# Mutating a minibinder against a soybean protein

The binder covers a mostly helical surface of its target, a reverse transcriptase zinc-binding domain-containing protein from *Glycine* subgenus *Soja*. This surface combines aromatic and aliphatic side chains with several arginines.

Target sequence: MEGAAAVTQEDCFAKLWSIKVPSKIAIFAWRLIRDRLPTRHKLQRRQVQVADTSCPLCRVEEENAGHLFFHCSKIQPLWWEAMSWINLKGAAPLTPKMNFNQHMGLQVDGVRSNRWQCWWLALTWSIWKTRNSIVFSNASFDANKVFEDAIFILWTWLRNYEKGFTEHFNYWSSNIRQSFCTTRGLL

Starting binder, 63 residues: NRVLEMMELVGLSEYEFEEVLEKIMDMNKSEMKEYLEEFYEENGVDPEDAKEFRKWFLEIFFG

This is the structural model for those sequences.
């Protein structure tokens, strides 16, 4: 039924390689889209002995990439908040690739799509970093830190790669919703 | 990001680059260096281009 994924997927990587982020981030996203990150589910399938395959964040569901990044009860509120900035609604697609394609293909009047595309990368990266700190460094999950770190790293990318972006962090971050819109926030 | 630039630098198609990524993802730094050296020799990569690619690539995974 579902078509050959390899045949239909090649256009999404051309998009990924065009996004103005560090190479490390682009390669991370490639791994996420291809399901090549070492989540507990993937390690189990690679014959690595894993005693517990549950998500280290919620500790309820199995840790696969779709769950960790998009469907986990600890993570969904972050996406709901960010999507509210651009008045976007809807259920997250099942897979990371479908999620990437949905968000990278957005054509919504009044939204700065380049910044939203970078935001998707910033938030997914921050989620991965927090997941690794919990697994390997005994950190606790802190939703505000995940979000704040994603906002900060997005700012560094805009400063480095977006022509004409000169905002200082504190000033810019206090108006984060407006950063994603070309019109003033009207609600 | 410099992914397309680096693919062109060493003569890899996107498909070939993805195969390289899949091969090296679980290698340690020493294994990756050895793999890349064999790759450069087998594909006739100019030594200066190979040096630039190696620096960029290792920095992504170990820098």
């Amino acid at each position: 039924m579902e078509g050959a994924a390899a045949v239909t997927q090649e256009d999404c990587f051309a998009k990924l390689w065009s996004i103005k982020v560090p190479s490390k981030i682009a390669i991370f996203a490639w791994r996420l889209i291809r399901d090549r990150l070492p989540t507990r589910h993937k390690l189990q399938r690679r014959q690595v002995q894993v005693a517990d395959t549950s998500c280290p964040l919620c500790r309820v569901e199995e840790e696969n990439a779709g769950h960790l990044f998009f469907h986990c009860s600890k993570i969904q509120p972050l996406w709901w908040e960010a999507m509210s900035w651009i008045n976007l609604k809807g259920a997250a697609p099942l897979t990371p690739k479908m999620n990437f394609n949905q968000h990278m293909g957005l054509q919504v009047d009044g939204v700065r799509s380049n910044r939203w595309q970078c935001w998707w990368l910033a938030l997914t990266w921050s989620i991965w970093k927090t997941r690794n700190s919990i697994v390997f460094s005994n950190a606790s999950f802190d939703a505000n830190k995940v979000f704040e770190d994603a906002i900060f790293i997005l700012w560094t990318w805009l400063r480095n790669y977006e022509k004409g972006f000169t905002e200082h962090f504190n000033y810019w971050s206090s108006n984060i919703r407006q950063s994603f819109c070309t019109t003033r926030g009207l609600l | 990001n410099r992914v397309l630039e680096m693919m062109e630098l060493v003569g890899l198609s996107e498909y070939e680059f993805e195969e390289v990524l899949e091969k090296i993802m679980d290698m340690n730094k020493s294994e990756m260096k050895e793999y890349l050296e064999e790759f450069y020799e087998e594909n006739g990569v100019d030594p200066e281009d190979a040096k630039e690619f190696r620096k960029w690539f290792l920095e992504i995974f170990f820098g």

All structures and binding effects here are computed predictions, not measurements. Every round mutates the binder, starting from and comparing with the best design so far.

## Round 1: F17H

The binder's Phe17, in helix 2, rests against the target's Ile27. Is any binding benefit predicted from F17H?

None. It is a severe liability, and the variant cannot be placed reliably on the target. Histidine is smaller and more polar, probably a poor substitute in a hydrophobic contact. Phe17 stays.

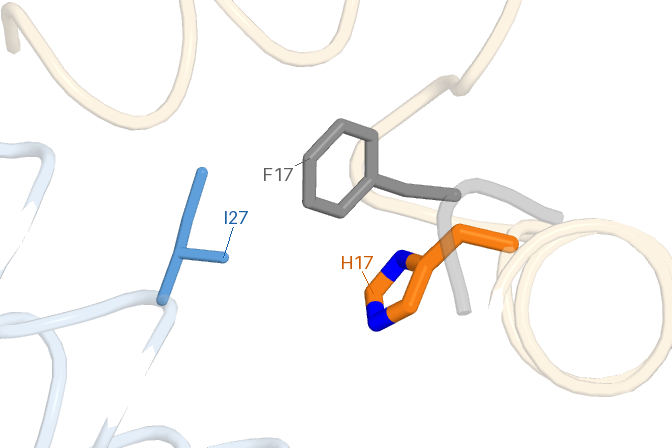
F17H near the target's Ile27, with the old side chain gray, the new one orange and target residues blue. These views use one predicted model apiece and draw its polar contacts as dashes; a bond that most other predictions lack is treated as absent in the text.

## Round 2: E14Q

The binder's Glu14, in helix 2, only grazes the target's Trp17. Could E14Q give a tighter hold?

Yes, a tighter hold is predicted, and E14Q is kept. Gln14 lies against the target's Phe13 and Trp17, and the binder's Phe17 also reaches that tryptophan. A neutral amide is probably easier than a carboxylate to settle beside aromatic rings.

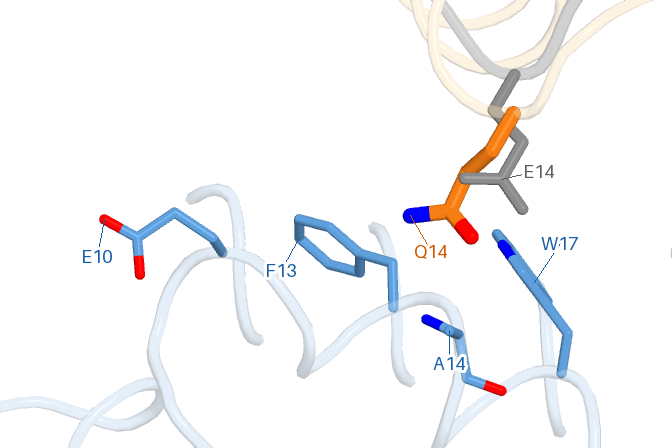
E14Q with the target's Glu10, Phe13, Ala14 and Trp17.

## Round 3: M25A

The binder's Met25, in helix 2, touches the target's Trp30 and Arg31. Does M25A weaken the interaction?

Yes, the predicted interaction weakens, so Met25 stays. Ala25 touches the target's Arg36 instead. The binder gains a hydrogen bond from Glu18 to the target's Trp17 and a salt bridge from Asp26 to Arg36, but these apparently cannot replace methionine's bulk.

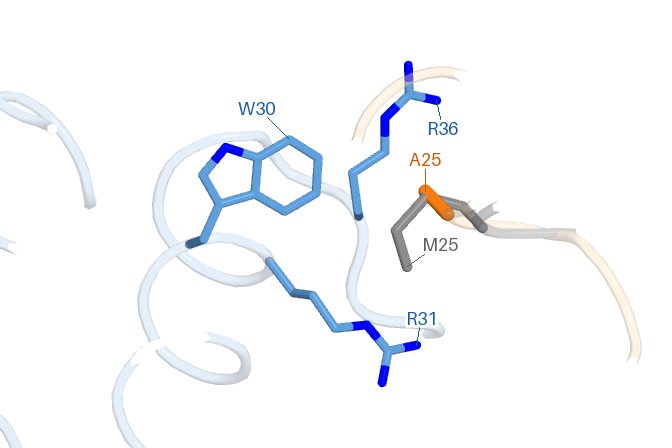
M25A with the target's Trp30, Arg31 and Arg36.

## Round 4: L21K/M25Q

In the binder's helix 2, Leu21 nestles against the target's Ile27 and Trp30, and Met25 against Trp30 and Arg31. Will the target be bound less tightly after L21K/M25Q?

Yes, far less tightly by prediction, with no dependable binding arrangement. Putting a charge and an amide on a hydrophobic patch is probably costly, though their effects cannot be separated. Both are dropped.

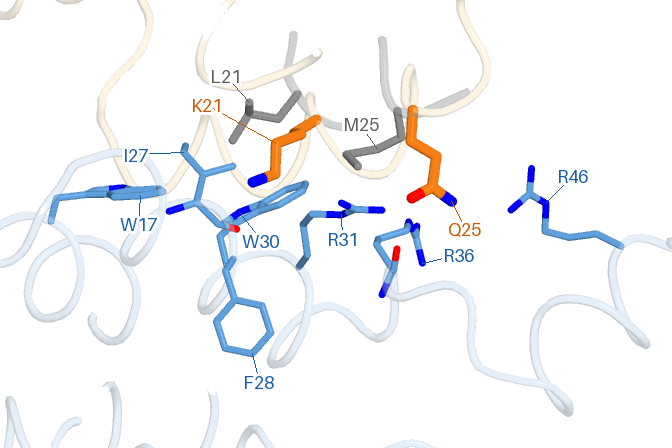
L21K/M25Q laid onto the earlier design's pose, with target residues including Ile27, Trp30 and Arg31.

## Round 5: E18V

The binder's Glu18, in helix 2, contacts the target's Phe13 and Trp30. Is E18V worth synthesizing for tighter binding?

No, it is predicted to bind worse and is discarded. Val18 keeps the Phe13 contact but loses Trp30. Valine may be too short, and its branching suits helices poorly.

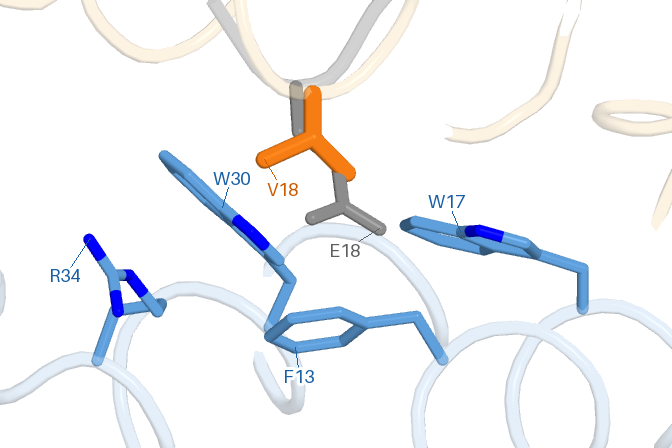
E18V with the target's Phe13, Trp17, Trp30 and Arg34.

## Round 6: Y15Q/M25Y

In the binder's helix 2, Tyr15 has no lasting target contact, while Met25 meets the target's Trp30 and Arg31. Would Y15Q/M25Y make the binder better?

Probably, yes: the predicted gain is large, and both mutations are kept. Tyr25 lies against the target's Trp30 and Arg36, and the binder's Glu18 gains a hydrogen bond to the target's Trp17. Gln15 makes no lasting contact. An aromatic ring suits tryptophan and arginine neighbors, making Tyr25 the likelier cause, but neither mutation is tested alone.

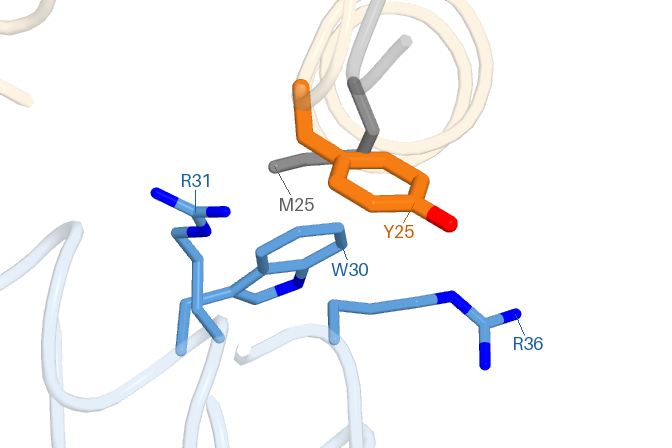
M25Y with the target's Trp30, Arg31 and Arg36.

## Round 7: E18R

The binder's Glu18 now touches the target's Phe13 and hydrogen-bonds to its Trp17. Does E18R bring any binding benefit?

None. It is a large predicted liability, so Glu18 stays. Arg18 still touches Phe13 and forms a salt bridge with the target's Glu10, but the hydrogen bond disappears, as does the contact between the binder's Gln14 and the target's Trp17. Arginine cannot accept that bond, and its charge may suit this arginine-rich surface poorly.

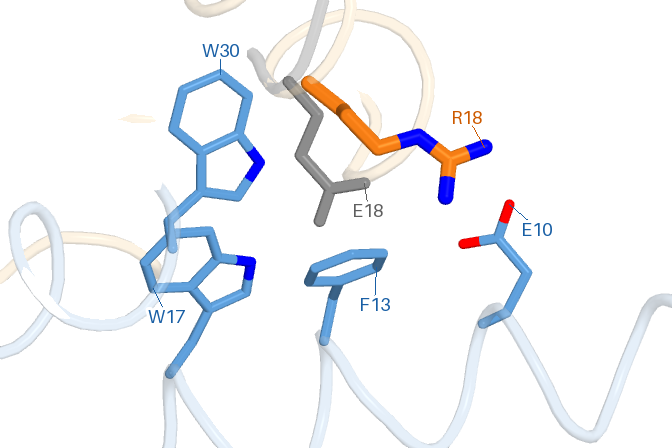
E18R with the target's Glu10, Phe13, Trp17 and Trp30.

## Round 8: L21Y/I60L

The binder's Leu21 sits among the target's Trp17, Ile27 and Trp30. Its Ile60, in helix 4, meets the target's Ser23, Lys24 and Ile27. Could L21Y/I60L tighten the hold?

No, the predicted hold is much looser, and no convincing complex emerges. Tyrosine may crowd leucine's site, though the reshaped side chain at 60 could contribute. Neither is kept.

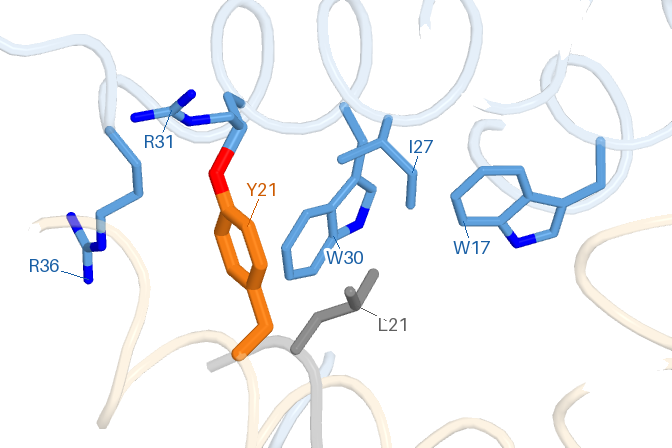
L21Y with target residues including Trp17, Ile27 and Trp30.

## Round 9: N1M

The binder's Asn1, in the opening loop, hydrogen-bonds to the backbone of the target's Trp17, Ile19 and Val21 and touches Ser23 and Ala26. Does N1M weaken the interaction?

No, the predicted interaction tightens, and N1M is kept. The old contacts give way to a hydrogen bond from Met1's backbone to the target's Ser23, replacing the one from the binder's Arg2. Arg2 now bonds to the target's Ser18 backbone and touches Lys20, while the binder's Val3 reaches Ser23. The binder's Phe17 loses the target's Ile27, and Tyr25 loses Trp30. The benefit may come from the rearranged terminus rather than from methionine's own contacts.

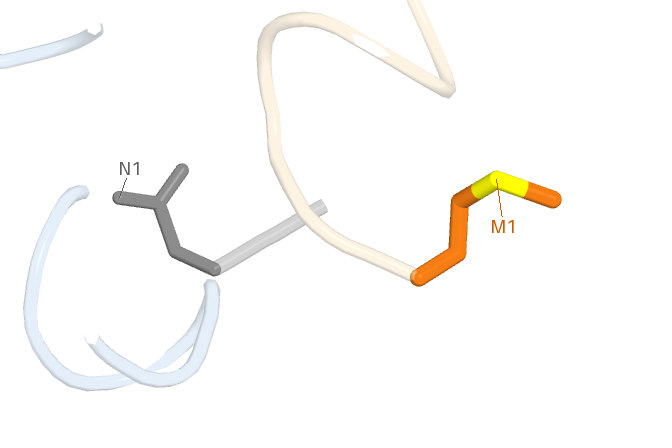
N1M, with the old binder laid onto the new pose and no target residue close enough to draw.

## Round 10: L4P

The binder's Leu4, early in helix 1, leans on the target's Trp17. Will the target be bound less tightly after L4P?

No, about equally tightly in the prediction, so Leu4 stays. Pro4 keeps the contact, although the binder's Arg2 loses its bond to the target's Ser18. Proline is often tolerated in a helix's first turn, which may explain this.

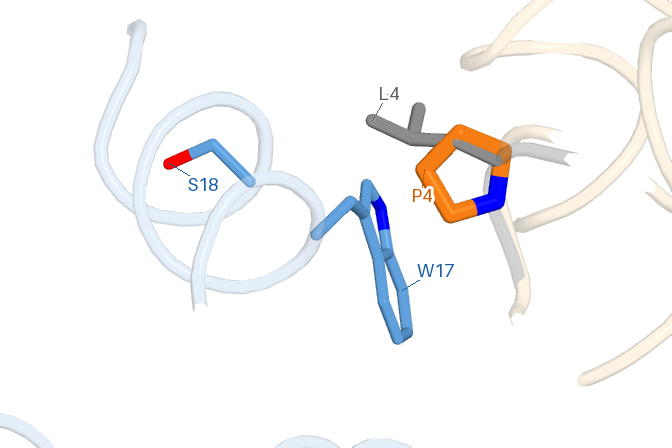
L4P with the target's Trp17 and Ser18.

## Round 11: L4P/E48A

The binder's Leu4 touches the target's Trp17, while its Glu48, in helix 4, has no persistent target partner. Is L4P/E48A worth making for tighter binding?

Probably not; predicted binding looks unchanged, and neither is kept. Pro4 again meets Trp17, and Ala48 remains unengaged, suggesting that the charge there matters little.

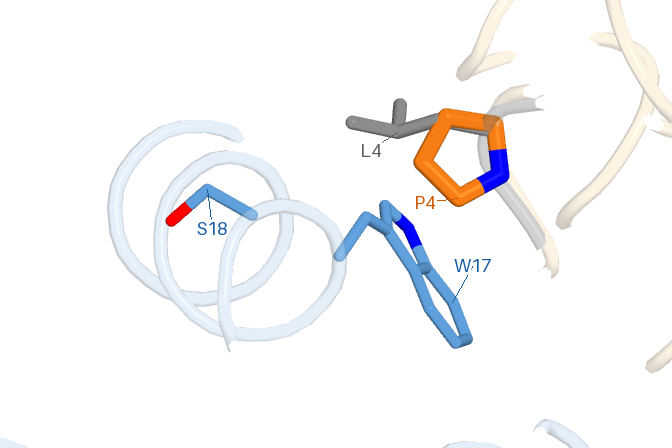
L4P with the target's Trp17 and Ser18.

## Round 12: E37K/K55D

The binder's Glu37, in helix 3, and Lys55, in helix 4, lack stable target contacts. Would E37K/K55D improve the binder?

Probably not; it looks unchanged in the prediction and is set aside. Neither new residue engages the target, and the two reversals leave the net charge the same.

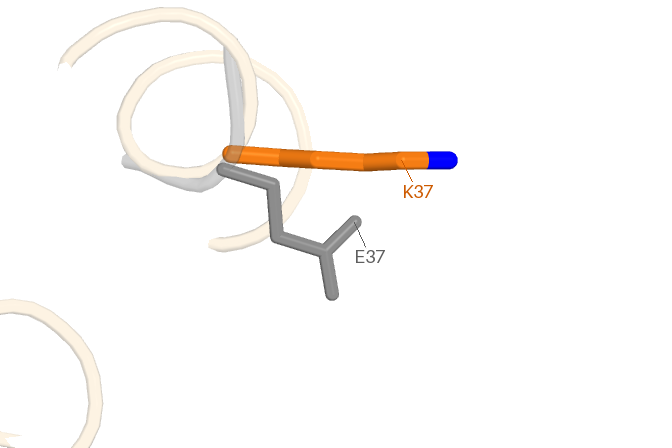
E37K, with no target residue close enough to draw.

## Round 13: E42R

The binder's Glu42, in helix 3, makes no sustained target contact. Is there any binding benefit from E42R?

No benefit and no harm are predicted, so Glu42 stays. Arg42 finds no partner either, probably sitting too far away for its charge to matter.

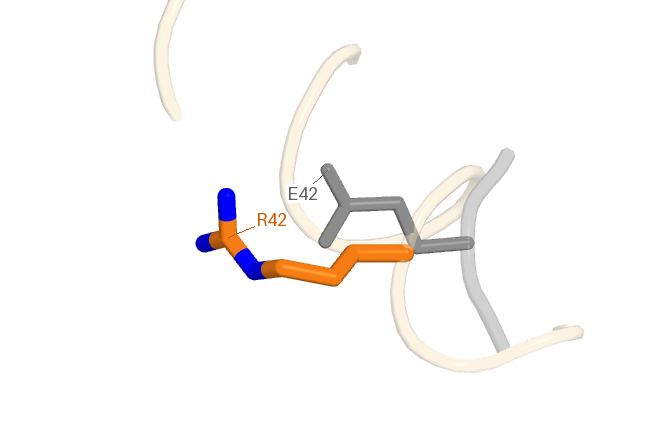
E42R, with no target residue near enough to show.

## Round 14: M7V

The binder's Met7, in helix 1, lies against the target's Trp17. Could M7V give a tighter hold?

No, a looser hold is predicted, and Met7 stays. Valine appears too short, since the Trp17 contact lapses. The binder's Tyr25 regains the target's Trp30, but its Phe61 loses Arg31.

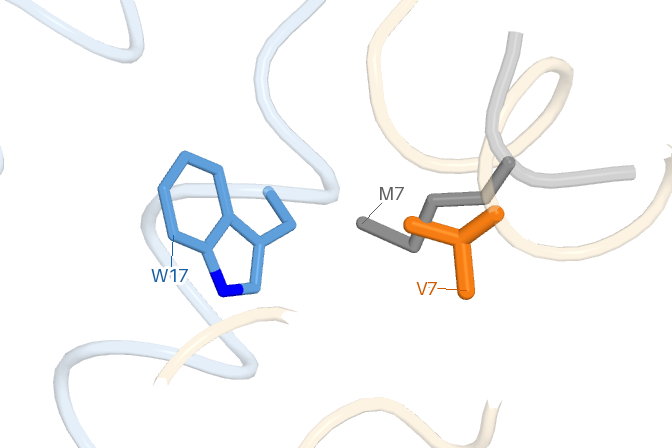
M7V with the target's Trp17.

## Round 15: E16Q

The binder's Glu16, in helix 2, has no regular target contact. Does E16Q weaken the interaction?

No, the predicted interaction is essentially unaffected, and Glu16 stays. Gln16 is likewise unengaged. The swap that helps at position 14 probably needs target residues within reach.

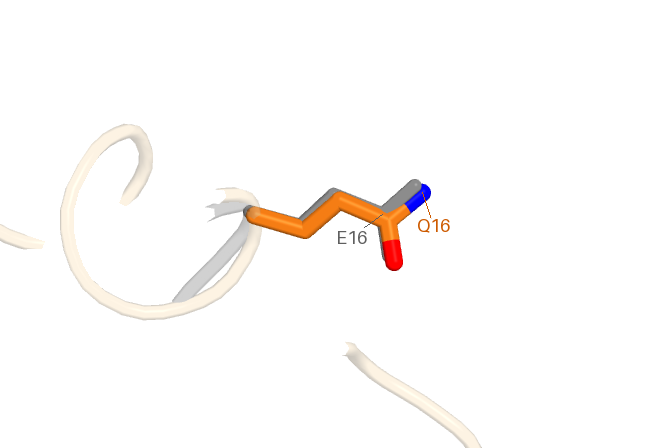
E16Q, with no target residue close enough to draw.

## Round 16: N28S

The binder's Asn28, in the loop after helix 2, makes no lasting target contact. Will binding be less tight after N28S?

No, it is expected to be about equally tight, so Asn28 stays. Ser28 also remains off the interface. The binder's Tyr25 regains the target's Trp30, without apparent benefit.

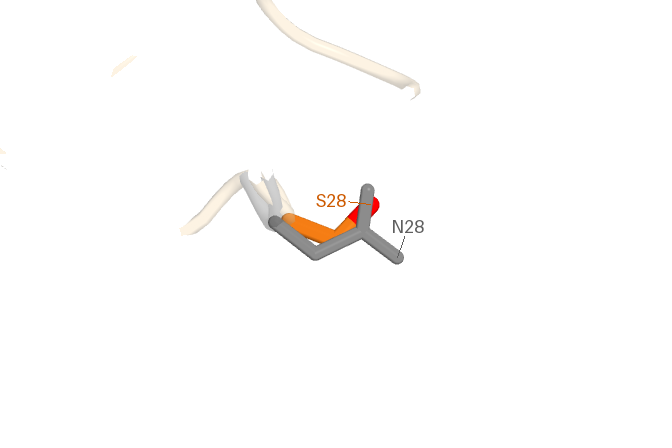
N28S, with no target residue near enough to show.

## Round 17: L21F

The binder's Leu21 contacts the target's Trp17, Ile27 and Trp30. Is L21F worth synthesizing for tighter binding?

No, it is predicted to bind far worse and is discarded. Phe21 touches the same residues, but the binder loses hydrogen bonds from Arg2 to the target's Ser18 and from Trp56 to Ser23. The binder's Phe17 also leaves the target's Trp17. The larger ring probably pushes the interface out of register, as tyrosine may in round 8.

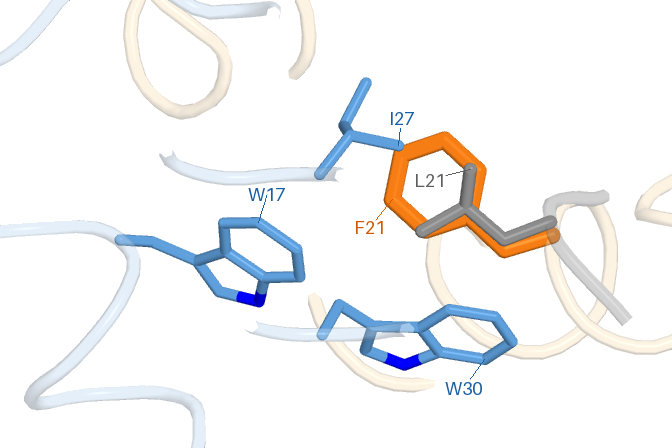
L21F with the target's Trp17, Ile27 and Trp30.

## Round 18: L4P/K33I

The binder's Leu4 rests on the target's Trp17, while its Lys33, in helix 3, has no consistent target contact. Would L4P/K33I make the binder better?

Probably not; predicted binding looks unchanged, and neither is kept. Pro4 retains Trp17 and Ile33 stays unengaged. The binder's Met1 and Arg2 lose their hydrogen bonds and Phe61 loses the target's Arg31, while Tyr25 regains Trp30. The contacts do not explain why these losses cost so little.

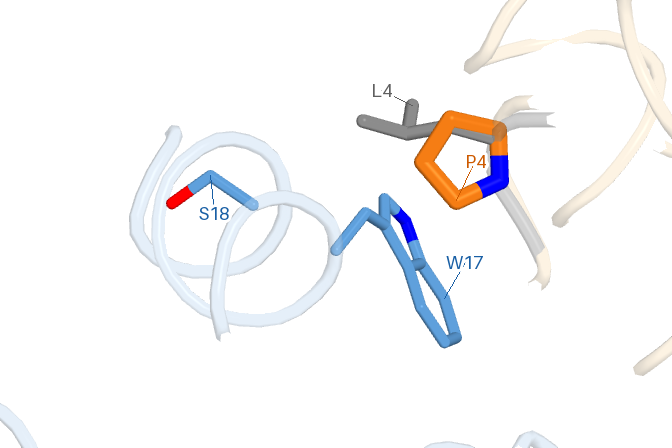
L4P with the target's Trp17 and Ser18.

## What this target wants

The best design comes from round 9 and carries N1M/E14Q/Y15Q/M25Y. It is predicted to bind far better than the starting design, with a confidently modelled interface.

Final binder: MRVLEMMELVGLSQQEFEEVLEKIYDMNKSEMKEYLEEFYEENGVDPEDAKEFRKWFLEIFFG

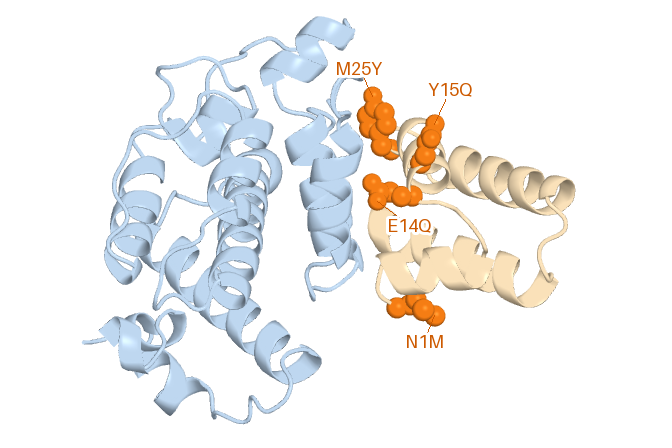
The final complex, with the target pale blue, the binder pale orange and side chains that differ from the start as orange spheres.

The predictions favor close hydrophobic cover of the target's Trp17, Ile27 and Trp30. In the binder, this means leucine at 21, phenylalanine at 17 and a long side chain such as methionine at 7. Position 4 accepts leucine or proline. They also favor neutral glutamine at 14, glutamate at 18 to hydrogen-bond with the target's Trp17, methionine at 1 and bulk at 25, where tyrosine does best in combination with Gln15.

Other binder contacts appear in the final model but are never tested alone. Glu22 and Asp26 form salt bridges with the target's Arg34, Arg36 and Arg46, while Val3, Trp56, Ile60 and Phe61 surround its Ile27.

The predictions argue against an aromatic ring or probably a charge at binder position 21, histidine at 17, valine or arginine at 18, and shortened side chains at 7 or 25. The mutations tried at 16, 28, 33, 37, 42, 48 and 55, all away from the interface, offer no predicted gain.